# Fitting a nanobody to a helical site on a Radical SAM protein

How does a binder cover greasy side chains without stranding the charged groups beside them? This largely helical site on a Radical SAM protein mixes leucines and isoleucine with glutamates, aspartate and arginine. Burying hydrocarbon is generally favorable, but a charge taken out of water needs a new partner.

Target sequence: MSWNFIIDDRLGIPLPHFEKEWEEYTEEERSIILLHWEEIRGTIPDHVKRLERIIIAKQNQLNIEDNFKYSCQLNSEIADLAGTINELHLWFRVNQDVTASAAHH

Starting nanobody (VHH) sequence: QLQLVESGGGLVQAGGSLRLSCTASGRPRVMGWFRQGPGKEREFVALIGLRSGGTYYADSVKGRFTISRDNAKNTLYLQMNSLKSEDTAVYYCAATPPSPDWASITVYWGKGTRVTVSS

A model of the two together, with the target as the first chain:
Amino acid sequence: MSWNFIIDDRLGIPLPHFEKEWEEYTEEERSIILLHWEEIRGTIPDHVKRLERIIIAKQNQLNIEDNFKYSCQLNSEIADLAGTINELHLWFRVNQDVTASAAHH
Amino acid sequence: QLQLVESGGGLVQAGGSLRLSCTASGRPRVMGWFRQGPGKEREFVALIGLRSGGTYYADSVKGRFTISRDNAKNTLYLQMNSLKSEDTAVYYCAATPPSPDWASITVYWGKGTRVTVSS
Repeated sequence: MSWNFIIDDRLGIPLPHFEKEWEEYTEEERSIILLHWEEIRGTIPDHVKRLERIIIAKQNQLNIEDNFKYSCQLNSEIADLAGTINELHLWFRVNQDVTASAAHH
Repeated sequence: QLQLVESGGGLVQAGGSLRLSCTASGRPRVMGWFRQGPGKEREFVALIGLRSGGTYYADSVKGRFTISRDNAKNTLYLQMNSLKSEDTAVYYCAATPPSPDWASITVYWGKGTRVTVSS
């Protein structure tokens, strides 16, 4: 196979990796890749909900935390998780047209 | 296991319309339509991500075919308008179940329904 999906540890979803340009795949190969991507894309809302619950738990701890150093750590962790959620939303909007002549990654 | 049953195929005049249906015996995450014309390899027609909402069409059918699903009936549809002789084929429903194995994809196929477009 000249393509595969490899899990991204930070995002928690597999992302596509191609050995050739999108136009070099056959229409059948592109349709299979898109079937796979649509399955992965369908899991993104579940990952966002999971991260949101973690953020809420850290916000609740931050509200009662007296230690300045630990409060700064909690704030940093919340910011990182929010960034991950934003990136997941960007991936959720990614589409590939199996018949398009335009190349997008 | 997913079982897929197509219906709605038949003989139609060029310029006419048909609607194909496919019922699934499970909860697929992605469904689609493929077709195989005489002496040709199977080709993609359309797909829909059932959770993502994404729809994709082959260039040869864009603007003429519409893929949709009735979630309540667990039924996939393909509305085919402005049919041409080159649309003559056996049309296959395809589906993927939710899969924890990202290294490969399993595609379940129906037995097909024949569409013949006469000029």

Structures and outcomes here are computed rather than measured, with each substitution judged by how a prediction model rates the interface. Every variant is compared with the working design, the best one so far. Numbering runs sequentially along each chain and follows no antibody scheme.

## Tyrosine 56 to tryptophan

Problem: What does changing tyrosine 56 to tryptophan do at the edge of CDR2, the second binding loop?

Solution: The variant underperforms in silico. Tyr56 rests against the target's Leu34, Glu38 and Asn95 and hydrogen bonds to the latter two. Tryptophan yields no reliable pose, perhaps because its larger ring cannot reproduce tyrosine's shape and hydroxyl.

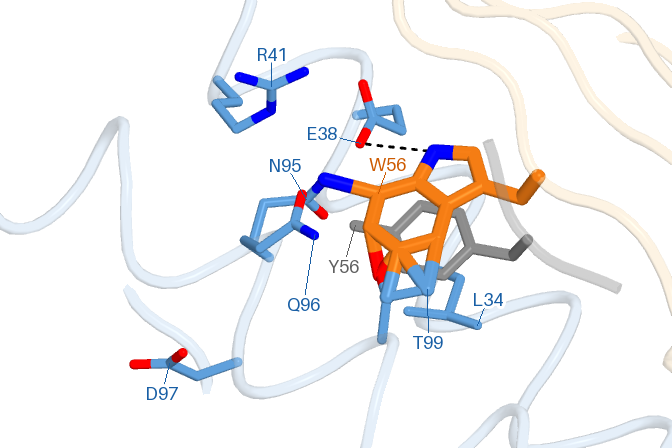
Tyrosine 56 (gray) to tryptophan (orange), with target residues including Leu34, Glu38 and Asn95 in blue. Only one of the repeated predictions is pictured each time, with dashes for its possible hydrogen bonds; the text follows the consensus of the predictions, so the two can differ.

## Tyrosine 56 to alanine

Problem: How does trimming tyrosine 56 to alanine fare?

Solution: It underperforms by a wide margin in silico, and the model cannot place the binder with confidence. A methyl group offers neither the ring that covers the target's Leu34 nor a hydroxyl for Glu38, which probably explains the loss.

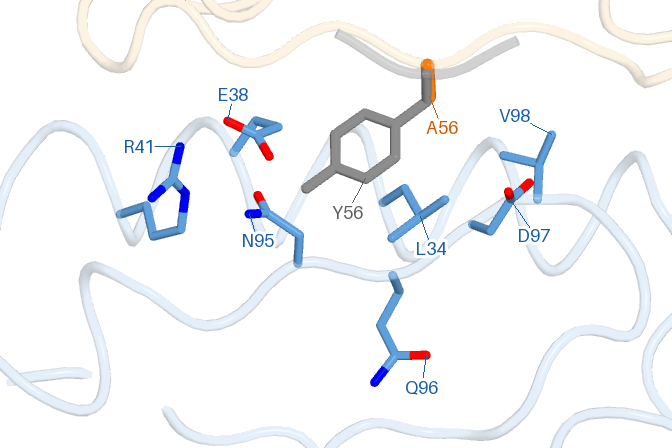
Tyrosine 56 to alanine, near the target's Leu34, Glu38 and Asn95.

## Serine 52 to leucine

Problem: Within CDR2, what follows from changing serine 52 to leucine?

Solution: Leucine underperforms in silico. Ser52 hydrogen bonds to the target's Glu38 and Arg41, while the variant has no dependable pose. A bulky hydrocarbon seems poorly suited to a spot beside two charges.

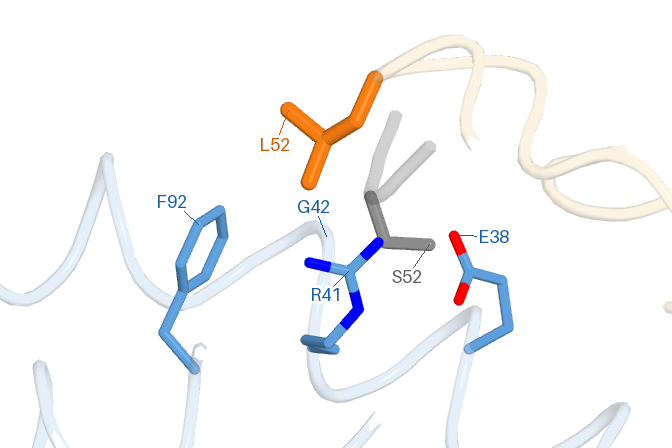
Serine 52 to leucine, with the target's Glu38, Arg41 and Phe92.

## Glycine 54 to asparagine

Problem: What happens when CDR2 gains a side chain, from glycine 54 to asparagine?

Solution: This variant outperforms the starting sequence in silico and becomes the working design. Gly54 only grazes the target's Glu38 and Arg41, whereas Asn54 hydrogen bonds to Glu38. Elsewhere, the binder's Arg29 meets target Thr43, and its Thr96 bonds to target Glu39. The binder also gives up Ser52's bond to target Arg41 and Tyr56's contacts with target Asn95, so no single contact can claim the gain.

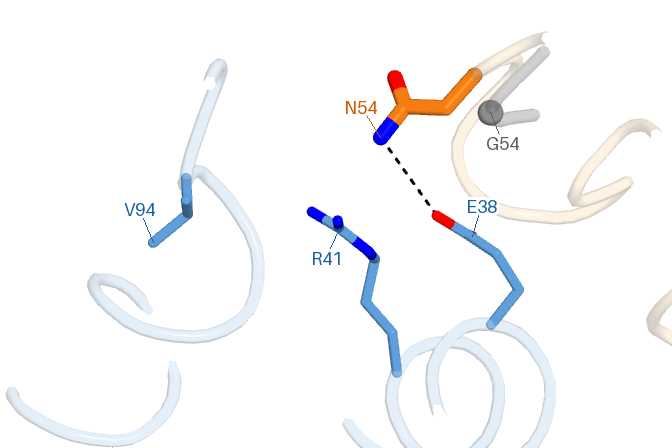
Glycine 54 to asparagine, beside the target's Glu38, Arg41 and Val94.

## Asparagine 54 to valine

Problem: How does the same position respond to a nonpolar swap, asparagine 54 to valine?

Solution: Valine outperforms asparagine in silico and is carried forward. It trades the hydrogen bond to the target's Glu38 for packing against Asn95, so that bond is evidently dispensable. Both residues may help by making the loop less flexible than glycine does.

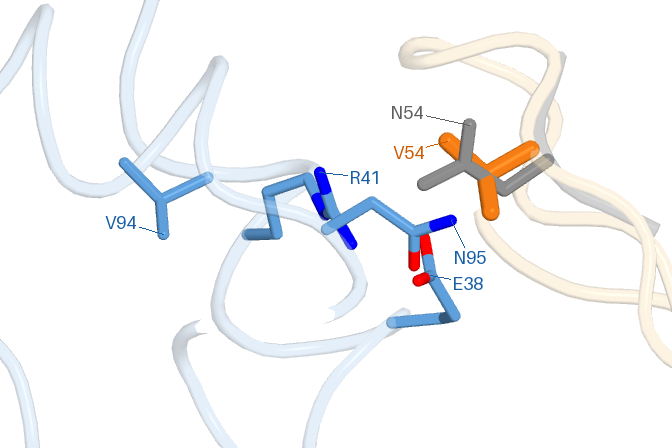
Asparagine 54 to valine, with the target's Glu38, Val94 and Asn95.

## Proline 98 to glycine

Problem: In CDR3, the third binding loop, what comes of changing proline 98 to glycine?

Solution: The two perform about equally in silico, and proline stays. Either residue only brushes the target's Glu39, leaving little contact to gain or lose.

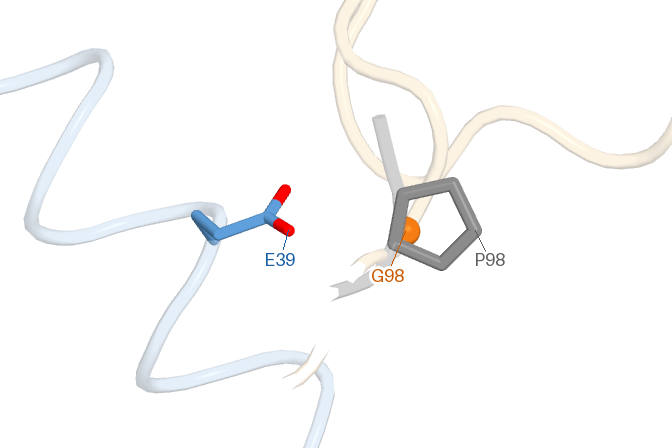
Proline 98 to glycine, near the target's Glu39.

## Valine 30 to leucine

Problem: What does one more carbon do in CDR1, going from valine 30 to leucine?

Solution: In silico, the variant underperforms badly. Val30 nestles against the target's Leu35 and Glu38, and with leucine no trustworthy pose emerges. The space may be too tight for a longer, differently branched side chain.

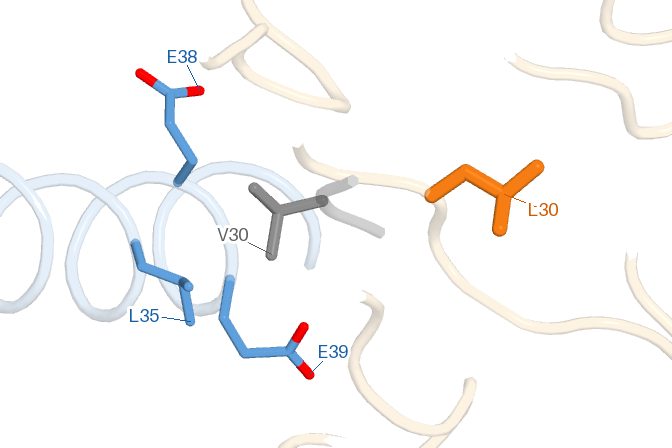
Valine 30 to leucine, overlaid on the earlier design's pose beside the target's Leu35, Glu38 and Glu39.

## Serine 52 to asparagine

Problem: How does a polar exchange, serine 52 to asparagine, turn out?

Solution: Asparagine heavily underperforms in silico. In the working design, Ser52 hydrogen bonds to the target's Glu38 and leans on Arg41. The variant's placement is uncertain, but its result suggests that polarity alone is not enough here.

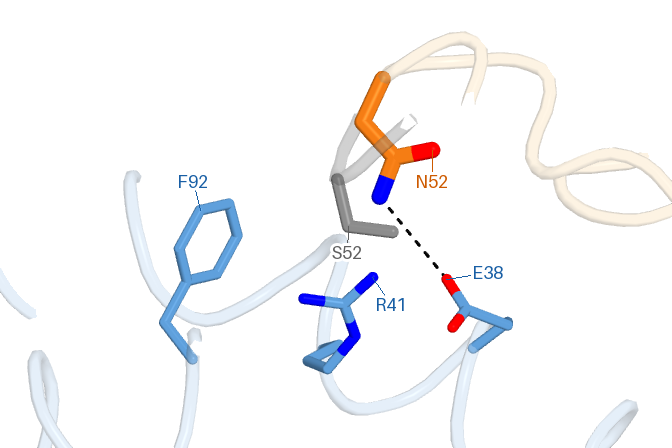
Serine 52 to asparagine, with the target's Glu38, Arg41 and Phe92.

## Arginine 51 to lysine

Problem: What is the effect of changing arginine 51 to lysine, which keeps this CDR2 position positive?

Solution: The variant underperforms in silico. Arg51 lies against the target's Gly42, hydrogen bonds to its backbone and forms a salt bridge with Asp46. Lysine keeps only the packing, probably because it lacks arginine's reach and broad fan of hydrogen bond donors.

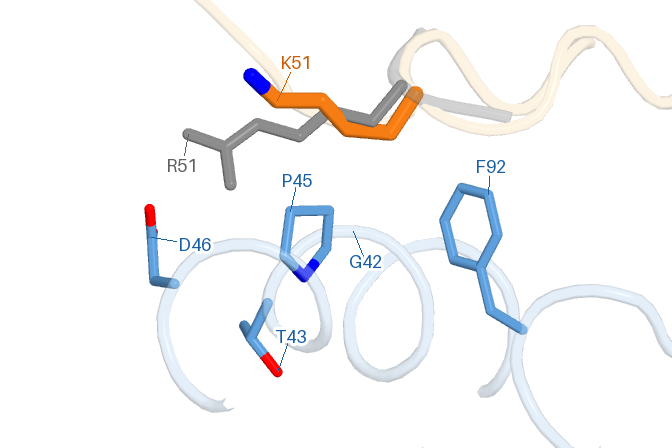
Arginine 51 to lysine, near the target's Gly42 and Asp46.

## Leucine 47 to tyrosine

Problem: In the framework just before CDR2, how does leucine 47 to tyrosine fare?

Solution: It underperforms severely in silico. Leu47 makes only glancing contact with the target's Ser31, Leu34, Leu35 and Glu38, and the variant has no credible pose. Light contact need not mean that there is room for an aromatic ring.

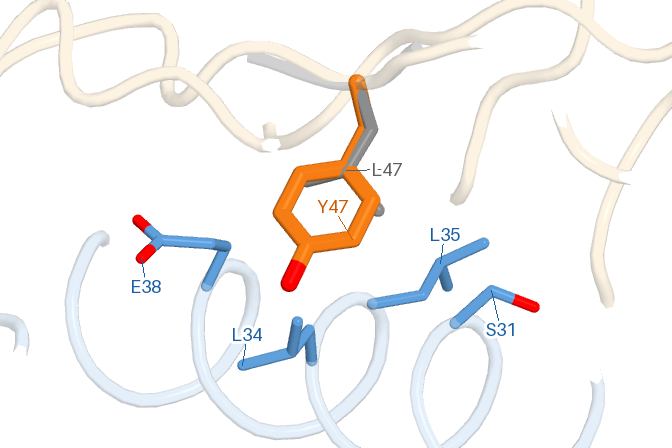
Leucine 47 to tyrosine, overlaid on the earlier design's pose with the target's Ser31, Leu34, Leu35 and Glu38.

## Proline 97 to alanine

Problem: What does changing proline 97 to alanine do near the start of CDR3?

Solution: Alanine outperforms proline in silico and joins Val54 in the working design. Both residues merely skim the target's Glu39, so the contacts do not explain the gain. A freer backbone is one possibility.

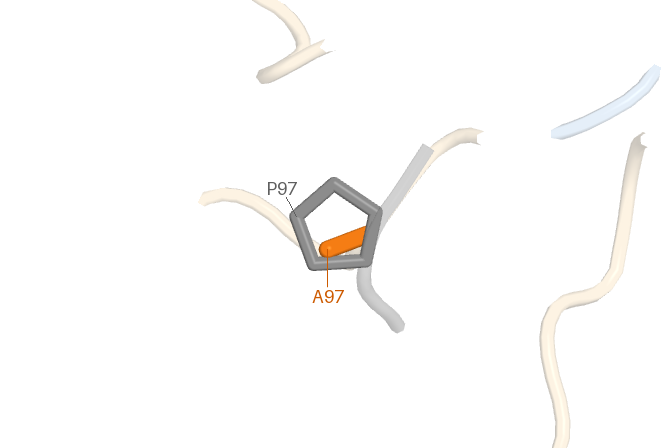
Proline 97 to alanine, with no target residue close enough to draw.

## Isoleucine 105 to histidine

Problem: Farther along CDR3, what follows from isoleucine 105 to histidine?

Solution: The variant underperforms sharply in silico. Ile105 covers the target's Leu35 and His36, while histidine meets Glu39 instead. The binder's Trp102 also loses target Thr43, although Val54 regains a contact with target Asn95 that had lapsed. A polar ring is probably a poor substitute for hydrocarbon over the target's leucine.

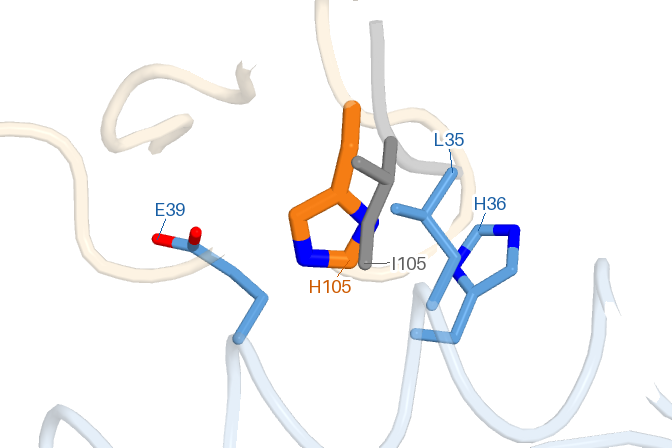
Isoleucine 105 to histidine, with the target's Leu35, His36 and Glu39.

## Serine 52 to threonine

Problem: What happens with serine 52 to threonine, which keeps the hydroxyl and adds a methyl?

Solution: Threonine greatly underperforms in silico. It still touches the target's Arg41 and now reaches Phe92, but the hydrogen bond to Glu38 disappears. Accommodating the methyl may turn the hydroxyl away from its partner.

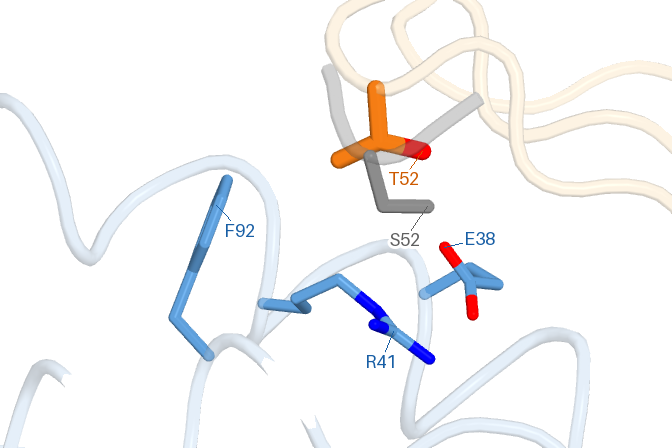
Serine 52 to threonine, beside the target's Glu38, Arg41 and Phe92.

## Serine 52 to aspartate

Problem: How does the design respond to a negative charge, from serine 52 to aspartate?

Solution: It underperforms in silico, and the drop is large. Asp52 forms a salt bridge with the target's Arg41 and touches Phe92, but puts a like charge beside Glu38, where serine has a hydrogen bond. That repulsion may outweigh the bridge. The binder's Tyr56 also loses its bond to target Arg41, and its Asp59 loses both a backbone bond and a like-charge encounter with target Glu27.

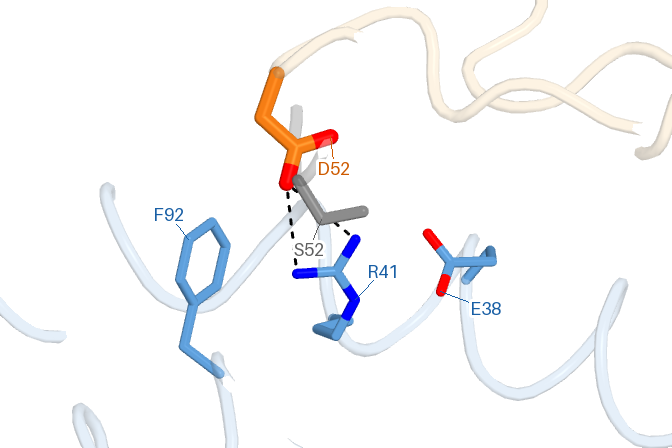
Serine 52 to aspartate, with the target's Glu38, Arg41 and Phe92.

## Tyrosine 56 to threonine

Problem: What does a hydroxyl on a short side chain do, with tyrosine 56 changed to threonine?

Solution: This variant underperforms in silico. In the working design, Tyr56 lies against the target's Leu34, Glu38 and Gln96 and hydrogen bonds to Glu38 and Arg41. Threonine retains only the Leu34 contact, its hydroxyl presumably too near the backbone to reach the charged pair.

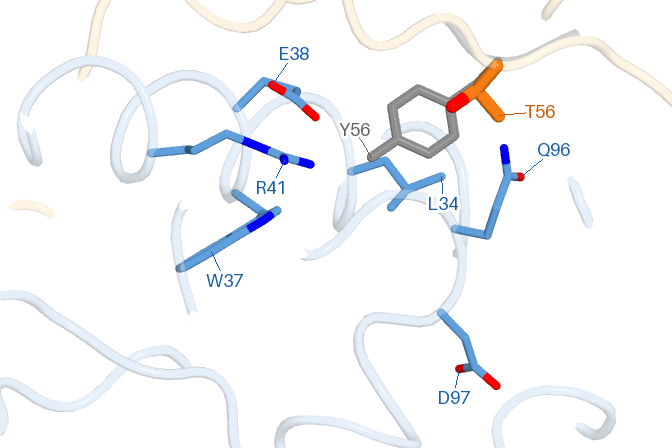
Tyrosine 56 to threonine, among the target's Leu34, Glu38, Arg41 and Gln96.

## Serine 104 to tyrosine

Problem: What comes of enlarging serine 104 to tyrosine in CDR3?

Solution: The variant roughly matches the working design in silico, so serine remains. Both side chains scarcely reach the target's His36, and the added ring finds no new partner.

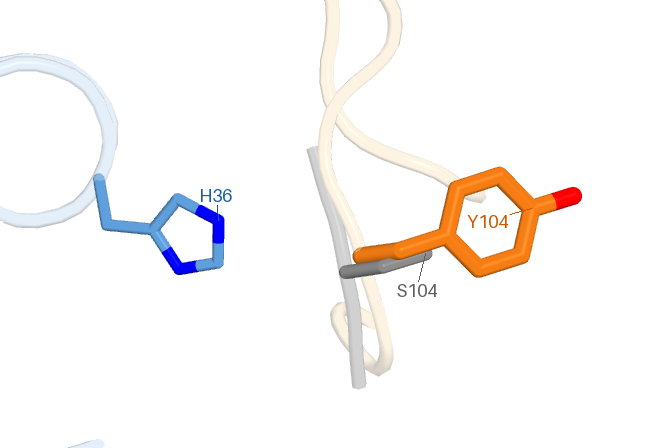
Serine 104 to tyrosine, near the target's His36.

## Tyrosine 56 to leucine

Problem: How does a purely hydrophobic replacement, tyrosine 56 to leucine, perform?

Solution: Leucine underperforms by a long way in silico. It meets the target's Leu35 in place of tyrosine's partners, with no bonds to Glu38 or Arg41, and the pose shifts. The binder's Thr96 and Trp102 pick up target His36, and its Ile105 reaches target Phe5. Meanwhile, binder Arg29 leaves target Gly42 and Thr43, and binder Val30 leaves target Glu38. Tyrosine appears to help hold the whole interface in register.

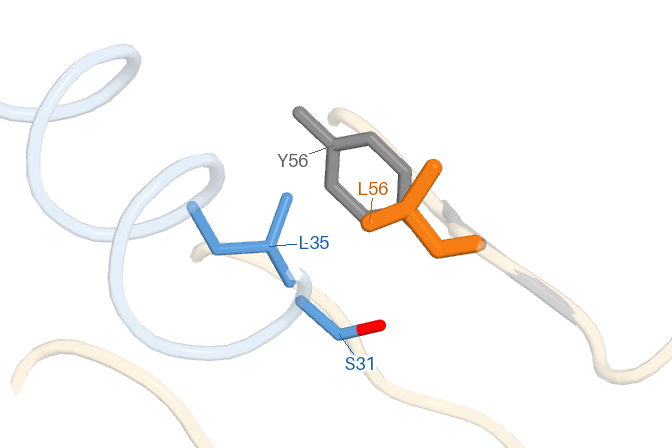
Tyrosine 56 to leucine, with the old binder overlaid on the new pose beside the target's Ser31 and Leu35.

## Arginine 51 to histidine

Problem: What results from changing arginine 51 to histidine?

Solution: Histidine underperforms in silico. It stays against the target's Gly42 but loses both the backbone hydrogen bond and the bridge to Asp46, as might be expected of a shorter, mostly neutral side chain.

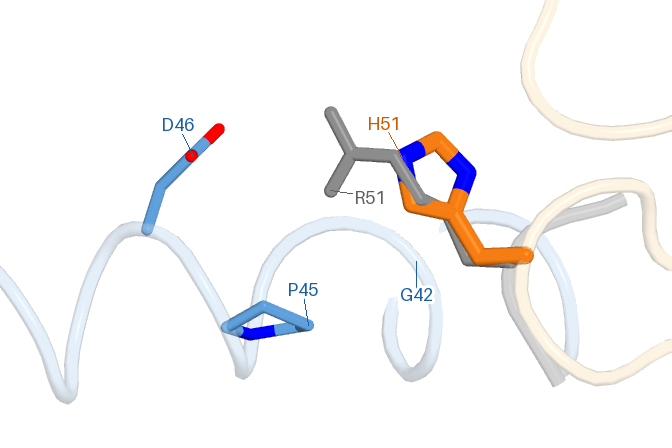
Arginine 51 to histidine, with the target's Gly42, Pro45 and Asp46.

## Arginine 51 to asparagine

Problem: How does a neutral amide fare, going from arginine 51 to asparagine?

Solution: In silico, it underperforms the working design. Asparagine preserves both the packing and the backbone bond at the target's Gly42, yet makes no salt bridge with Asp46. All three replacements for arginine share that loss, which suggests that the bridge matters.

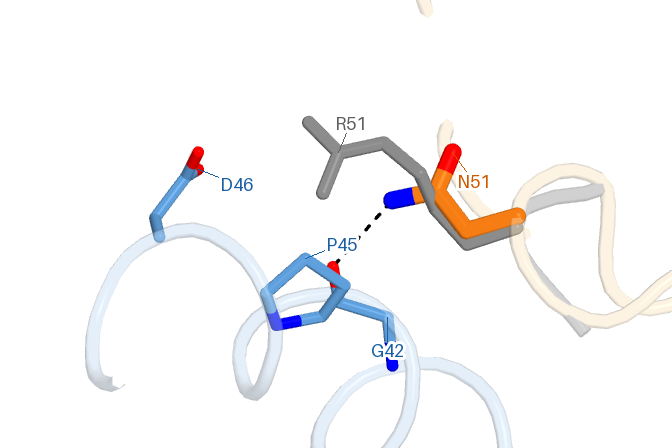
Arginine 51 to asparagine, near the target's Gly42, Pro45 and Asp46.

## The resulting design

The best design overall carries two substitutions, glycine 54 to valine and proline 97 to alanine. It far outperforms the starting nanobody in silico, and its interface is predicted with confidence.

Final sequence: QLQLVESGGGLVQAGGSLRLSCTASGRPRVMGWFRQGPGKEREFVALIGLRSGVTYYADSVKGRFTISRDNAKNTLYLQMNSLKSEDTAVYYCAATAPSPDWASITVYWGKGTRVTVSS

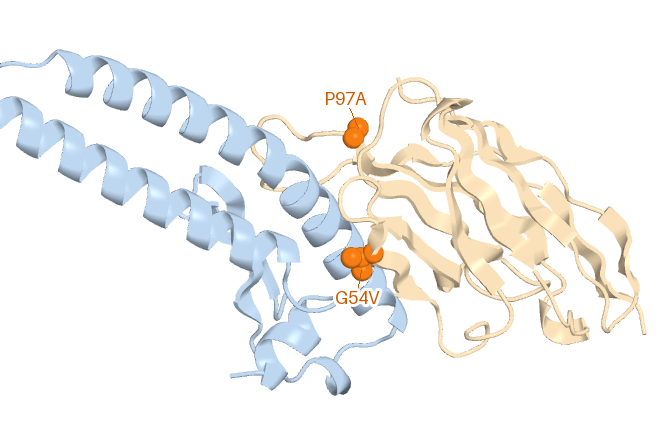
The final complex, with the target in pale blue, the binder in pale orange and the changed side chains, Val54 and Ala97, as orange spheres.

## What this target wants from a binder

The predictions favor precisely placed polar groups in and around CDR2. Binder position 51 does best with arginine, which spans the target's Gly42 backbone and Asp46. Position 52 favors a small serine bonded to target Glu38, with every larger residue tried faring worse. Position 56 favors tyrosine, which covers target Leu34 while bonding to Glu38 and Arg41.

They also favor aliphatic side chains around the target's Leu35, supplied by the binder's Val30, Leu47 and Ile105. In the final model, binder Trp102 covers target Pro14 and Ile40, and binder Arg29 and Thr96 give target Glu39 polar partners, although no variant tests these three.

The computed gains come at positions with little direct contact, where valine is preferred at 54 and alanine at 97, while the changes at 98 and 104 make little difference. For predicted binding, avoid extra bulk at binder positions 30, 47 and 52, a negative charge beside target Glu38, a polar ring at binder position 105, and any substitution that gives up the salt bridge to target Asp46.